# Fitting a helical minibinder to a DUF2007 domain-containing protein

The site on this DUF2007 domain-containing protein posed a problem of mixed chemistry. Aromatic rings projected from a helix and a neighboring loop, with acidic and amide side chains close beside them. A binder had to cover the nonpolar surface while leaving those polar groups either a partner or access to water. The candidate was a 79-residue minibinder that met the site with two helices. All structures and binding effects described here were computed, and none was measured.

Target sequence: MENNWTKVFSTEDPFTAEILKQGLSENDIPAVVMNQQDSSYKVFGTIHILVHPDNVEKANAYIKDNEIA

Starting binder sequence: PSRAELIRMAEEKYQRNLERIERMAEEIVAMAIRRVAAAGGPDAARELRRALRRTENAINIIVDNANEVFRLELERILQ

A model of the two together, with the target as the first chain:
Amino acid sequence: MENNWTKVFSTEDPFTAEILKQGLSENDIPAVVMNQQDSSYKVFGTIHILVHPDNVEKANAYIKDNEIA
Amino acid sequence: PSRAELIRMAEEKYQRNLERIERMAEEIVAMAIRRVAAAGGPDAARELRRALRRTENAINIIVDNANEVFRLELERILQ
Repeated sequence: MENNWTKVFSTEDPFTAEILKQGLSENDIPAVVMNQQDSSYKVFGTIHILVHPDNVEKANAYIKDNEIA
Repeated sequence: PSRAELIRMAEEKYQRNLERIERMAEEIVAMAIRRVAAAGGPDAARELRRALRRTENAINIIVDNANEVFRLELERILQ
């Protein structure tokens, strides 16, 4: 994981996480989806979306404009 | 619990996960339709298709993960 990437969103809904990642990517904002658990696979759990610090303002604007919950 | 009971429990958990995935996918589709309808505009049909494609991609990823969790649970039982 990139050392300086910033968490811009957290959710327990995997659909929200994947759809946000895809929307950010379509707007040229690369994002990483990170499951909070280190060593086990889960279908449901806390998921974090991280972006490069240079993209935090754009990501926050996208999230707000698209009413991501 | 016997091995057979552990397998049955894993199967039930898998089915519950699939049912939850289905309900969440239905909700996401409904929200996409409502959002496009509320916004309107000349590109509504294209925006709906884009939203539905994102949902389909997400379904595929999330179902693949549910299948993998089930597979790993079965492997642990059968060791």

The helical part of the target site included Pro14, Phe15, Glu18, Ile19, Gln22 and Glu26, while the loop supplied Tyr41, Lys42, Val43 and Phe44. Each step mutated the binder and was compared with the baseline, meaning the best design up to that point.

## The surface around target Phe15 and Phe44

In step 1, Asn17Met was predicted to impair binding. Asn17, on the binder's first helix, had rested against target Val43 and Phe44, whereas the methionine variant could not be placed on the target with confidence. A nonpolar side chain might seem suited to such neighbors, but its extra length or the loss of the amide may have outweighed that match. The starting design remained the baseline.

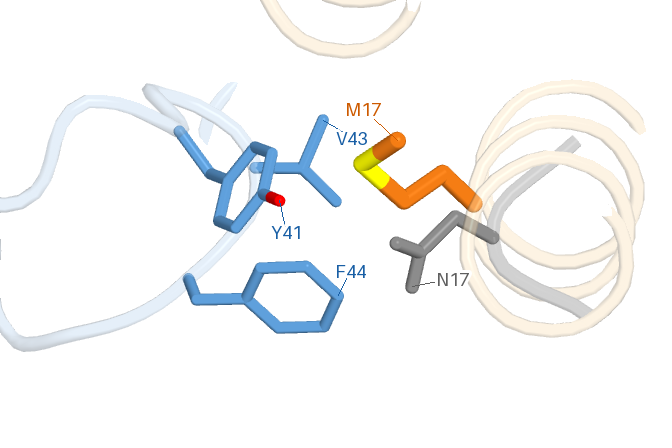
Asn17Met beside target Tyr41, Val43 and Phe44, with the old side chain in gray, the new one in orange and target residues in blue. Here and below, any dashes link polar atoms that lie close in one sampled model; some don't hold up in repeat predictions, and the text doesn't count them.

Step 2 introduced Ala58Leu on the second helix and was predicted to diminish binding. The alanine's methyl group had lain against target Phe15, and no reliable bound arrangement emerged with leucine. The likely reading was that the helix approached the ring too closely to admit a larger side chain. Ala58 was retained.

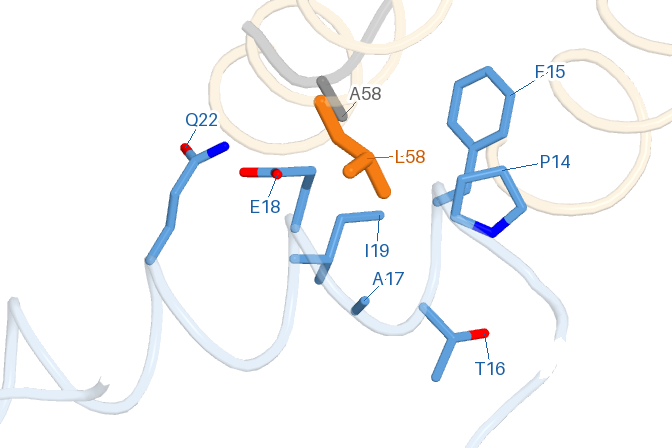
Ala58Leu, superimposed on the earlier design's pose, with target Pro14 through Ile19 and Gln22.

The pair Met24Val/Ile59Ala, in step 3, was predicted to improve binding. On the first helix, Met24 had reached target Asp13, Phe15 and Phe44, while valine touched only Phe15. On the second, position 59 stayed against Phe15 despite shrinking to alanine. Elsewhere, binder Ile21 gained contact with target Phe44, binder Thr55 with Phe15 and binder Ala58 with Glu18, although binder Ala66 drew away from target Val43.

Less bulk around Phe15 may have let the helices settle more comfortably over the ring. Neither mutation was tried alone, so the credit belonged to the pair, and both entered the baseline.

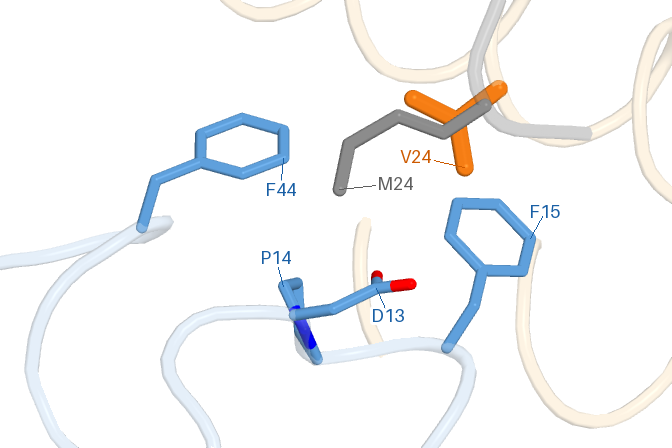
Met24Val with target Asp13, Pro14, Phe15 and Phe44.

## The aromatic loop residues, target Tyr41 and Phe44

Step 4 combined Arg20Leu/Arg76Lys, which was predicted to impair binding. In the baseline, Arg20 on the first helix lay against target Phe44, and Arg76 on the second both touched target Tyr41 and hydrogen-bonded to it. The variant's placement was too uncertain to show what became of these contacts. Each mutation removed a flat guanidinium group, which can pair well with an aromatic ring, but this step could not separate their effects. Neither was kept.

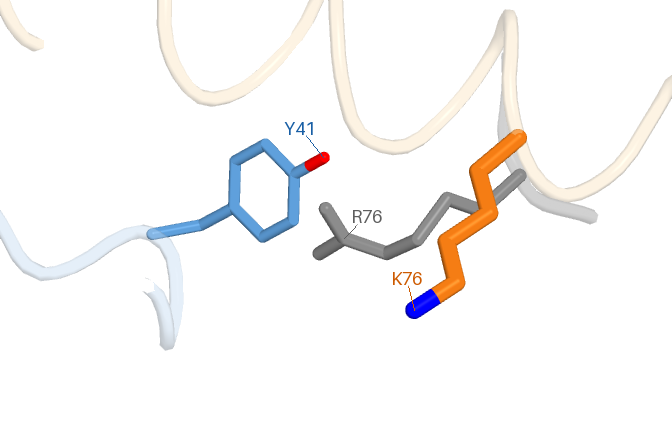
Arg76Lys next to target Tyr41.

In step 5, Arg20Leu alone was predicted to diminish binding. Leucine still met target Phe44, so the contacts did not explain the decline. Arginine's longer reach or its water-compatible tip may have mattered. This mutation was thus unfavorable by itself, while the effect of Arg76Lys remained unresolved. The baseline kept Arg20.

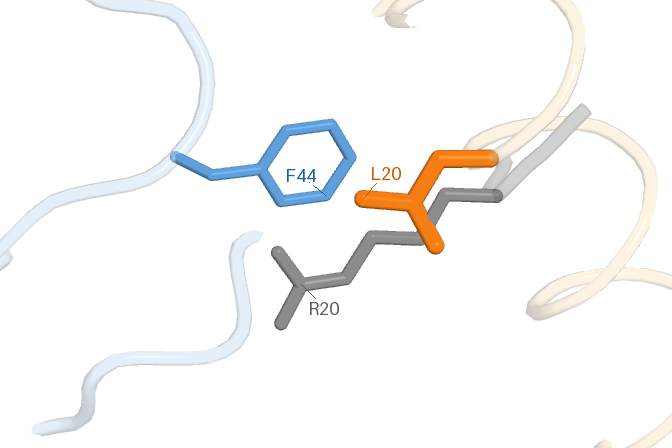
Arg20Leu next to target Phe44.

## The helical face at target Ile19, Gln22 and Glu26

Arg54Leu, in step 6, was predicted to boost binding greatly. Arg54 on the second helix had pressed against target Ile19 and Gln22, made a backbone hydrogen bond with Gln22 and formed a salt bridge with Glu26. Leucine preserved the packing and the hydrogen bond, giving up only the salt bridge.

A compact nonpolar side chain probably suited the surface of Ile19 better than a long, flexible, charged one. Exposed salt bridges often contribute little because water competes for both partners, and binder Arg50 offered target Glu26 another positive charge. Leu54 joined Val24 and Ala59 in the baseline.

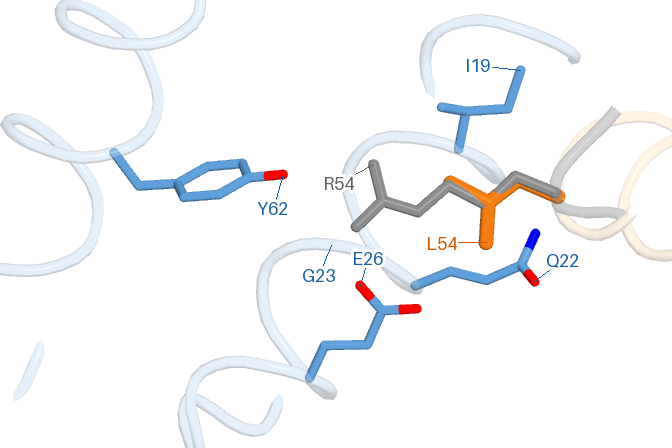
Arg54Leu with target Ile19, Gln22, Gly23, Glu26 and Tyr62.

## Target Val43 and its neighbors

Step 7 made two mutations on the first helix, Asn17Glu/Ile21Val, and was predicted to impair binding severely. Asn17 had touched target Val43, and Ile21 had spanned target Phe15 and Phe44. The variant yielded no trustworthy complex. A negative charge beside valine could have been costly, as could a shorter side chain between the two rings, but the blame could not be divided. Both mutations were dropped.

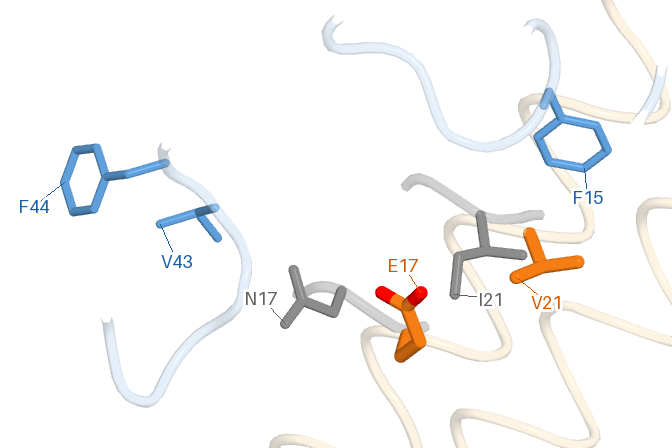
Asn17Glu/Ile21Val with target Phe15, Val43 and Phe44.

In step 8, Ala66Ile was predicted to diminish binding sharply. Ala66 on the second helix only grazed target Val43, so a larger nonpolar residue might have been expected to close the gap. Instead, the binder's position became uncertain. Isoleucine branches next to the backbone and may not have fitted there, a reminder that a light contact need not imply usable space. Alanine stayed.

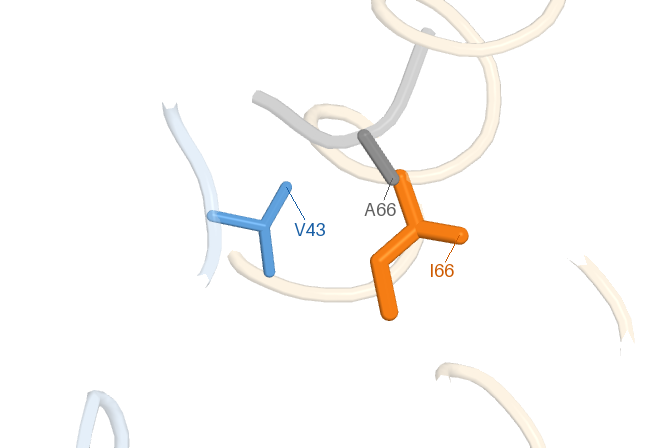
Ala66Ile beside target Val43.

Val69His, the mutation in step 9, was predicted to impair binding strongly. Val69 on the second helix had sat against target Tyr41, whereas histidine lost that contact and merely brushed Lys42 and Val43. The hydrogen bond from binder Lys13 to the backbone of target Tyr41 also disappeared. The larger, more polar ring therefore seemed to disturb how both helices met the loop, and it was not carried forward.

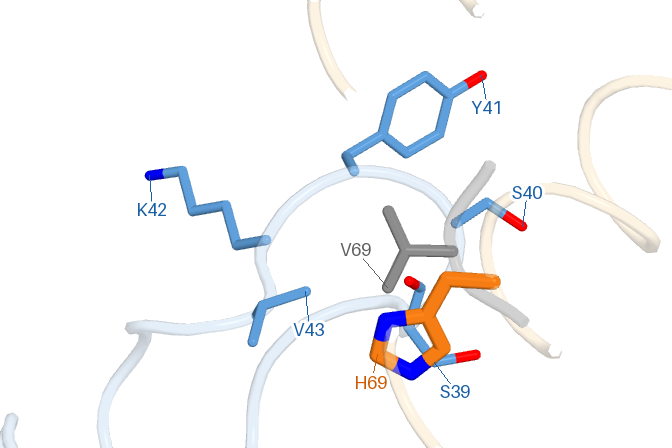
Val69His with the target stretch from Ser39 through Val43.

## The two flanks, at target Gln22 and the Tyr41 loop

Step 10 paired Lys13His/Leu54Phe and was predicted to diminish binding by a wide margin. Lys13 on the first helix had bonded to the backbone of target Tyr41, while Leu54 had covered target Ile19 and Gln22 and made a backbone hydrogen bond with the latter. No dependable model of the new complex was obtained. Histidine may have been too short to reach the loop, or phenylalanine too bulky for the helical face. The baseline kept Lys13 and Leu54.

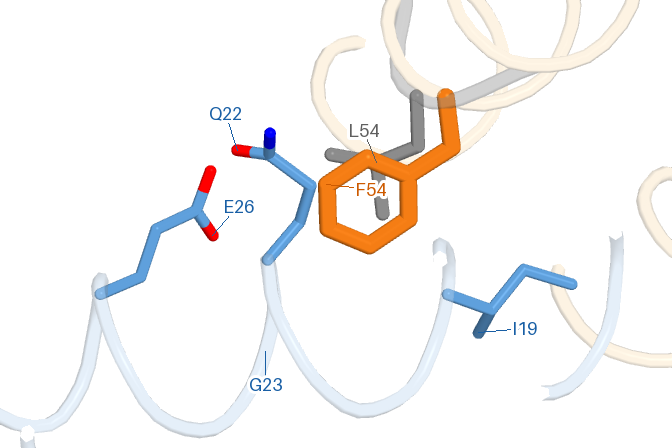
Leu54Phe with target Ile19, Gln22, Gly23 and Glu26.

In step 11, Arg20Gln/Val69Ile was predicted to leave binding essentially unchanged. Glutamine maintained the contact with target Phe44. Isoleucine held on to target Tyr41 and extended to Lys42 and Val43, and binder Ile21 also reached Val43. The broader contact brought no clear predicted benefit, either because both mutations were tolerated or because their effects canceled. The baseline stayed as it was.

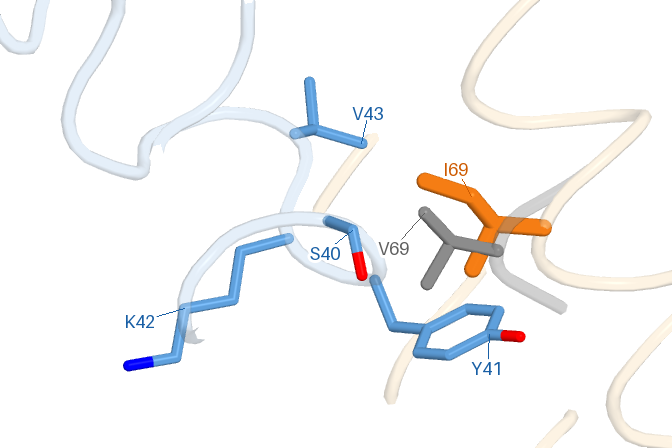
Val69Ile with target Ser40, Tyr41, Lys42 and Val43.

Arg20Met/Val69Pro followed in step 12 and was predicted to impair binding heavily. The original residues had contacted target Phe44 and Tyr41, respectively, but the variant had no well-defined position on the target. Proline lacks the backbone amide hydrogen needed for regular helical bonding, so distortion of the second helix was a plausible cause. The methionine could also have contributed, and neither mutation was adopted.

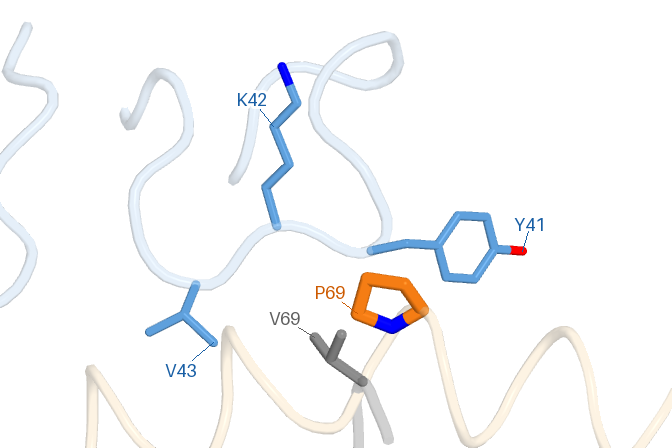
Val69Pro, overlaid on the earlier design's pose, with target Tyr41, Lys42 and Val43.

Step 13, Asn17Leu, was predicted to diminish binding greatly. The asparagine had adjoined target Val43, and with leucine the complex could not be modelled reliably. Leucine resembles asparagine in shape but cannot hydrogen-bond through its side chain. Together with the methionine and glutamate variants, this suggested a preference for a small, neutral, polar residue, although no hydrogen bond to the target accounted for it. Asn17 was retained.

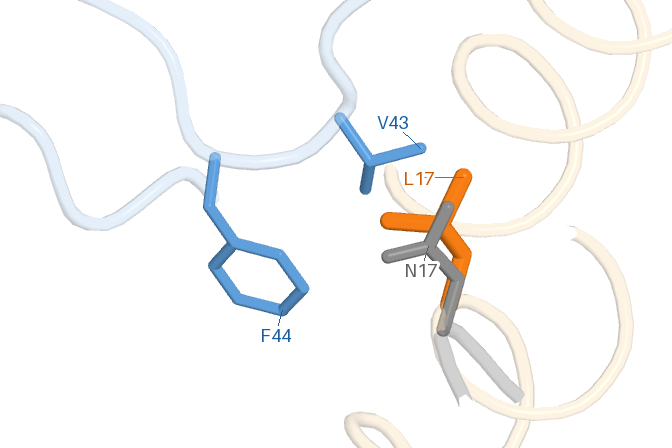
Asn17Leu, placed on the earlier design's pose, with target Val43 and Phe44.

In step 14, Asn57His was predicted to impair binding severely. Asn57 on the second helix had hydrogen-bonded to target Gln22, which histidine hardly touched. The backbone hydrogen bond between binder Leu54 and Gln22 was lost as well. The small amide may have held the glutamine in an orientation that served both bonds, a geometry the ring did not reproduce. The mutation was set aside.

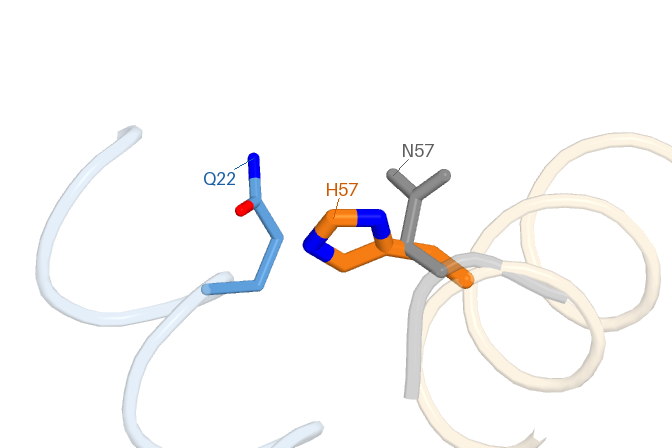
Asn57His beside target Gln22.

## The binder's first helix against the target phenylalanines

Ala25Asn, in step 15, was predicted to diminish binding sharply. Ala25 had lain directly against target Phe15, and the asparagine variant gave no convincing bound structure. The amide probably added both bulk and unsatisfied polarity to a snug nonpolar contact. The baseline kept its alanine.

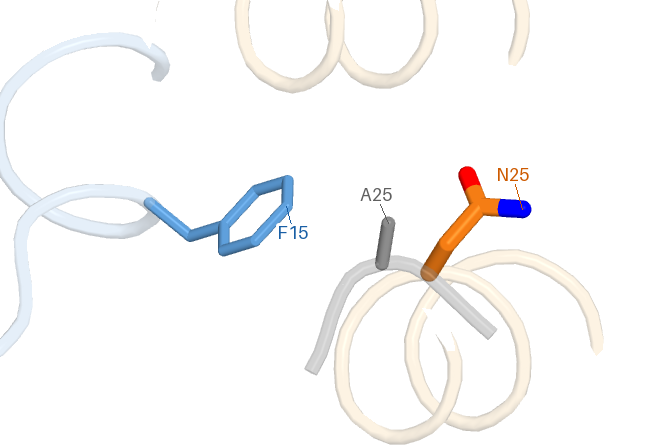
Ala25Asn beside target Phe15.

In step 16, Arg20Ile was predicted to impair binding strongly. Where arginine had rested on target Phe44, isoleucine made only glancing contact. Binder Ile21 also lost Phe44, and binder Lys13 lost its hydrogen bond to the backbone of target Tyr41. Leucine and glutamine had both preserved contact with Phe44, so isoleucine's branching close to the backbone may have shifted this stretch of helix relative to the loop. Arg20 remained.

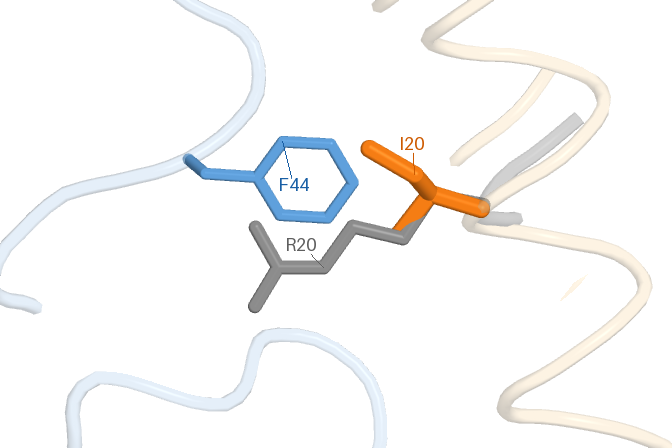
Arg20Ile beside target Phe44.

## The interface as a whole

The best design overall was the baseline established in step 6, carrying Met24Val/Arg54Leu/Ile59Ala. Together these mutations were predicted to improve binding greatly over the starting design, and the interface was modelled with confidence.

Final binder sequence: PSRAELIRMAEEKYQRNLERIERVAEEIVAMAIRRVAAAGGPDAARELRRALRLTENAANIIVDNANEVFRLELERILQ

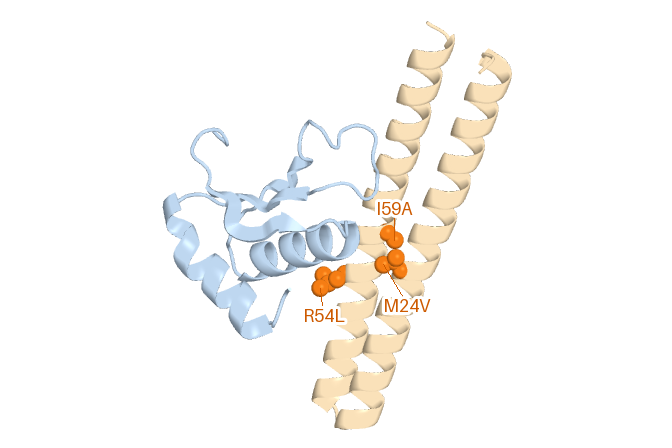
The whole final complex, with the target in pale blue, the binder in pale orange and the side chains that differ from the start as orange spheres.

The predictions favored a close-fitting nonpolar cradle for target Phe15, formed by binder Ile21, Val24, Ala25, Ile28, Thr55, Ala58, Ala59 and Ile62. Small residues suited it: alanine was preferred to the larger replacements at 25 and 58, and the smaller pair was preferred at 24 and 59. Along the target helix, they favored leucine at binder position 54 over Ile19 and asparagine at 57 as a partner for Gln22. Binder Arg50 and Arg53 paired with target Glu26, though neither was varied.

At the target loop, the favored binder kept Lys13 for the Tyr41 backbone, Asn17 beside Val43, Arg20 against Phe44 and a small residue at 66. Binder Val69 and Leu72 covered Tyr41, and glutamine at 20 with isoleucine at 69 was a comparable alternative. The predictions argued against added bulk at 25, 58 or 66, nonpolar replacements at 17 or 20, histidine at 57 or 69, and probably proline within a contacting helix. Overall, they favored compact nonpolar side chains on the target's helical face, with the polar residues that met Gln22 and the loop preserved.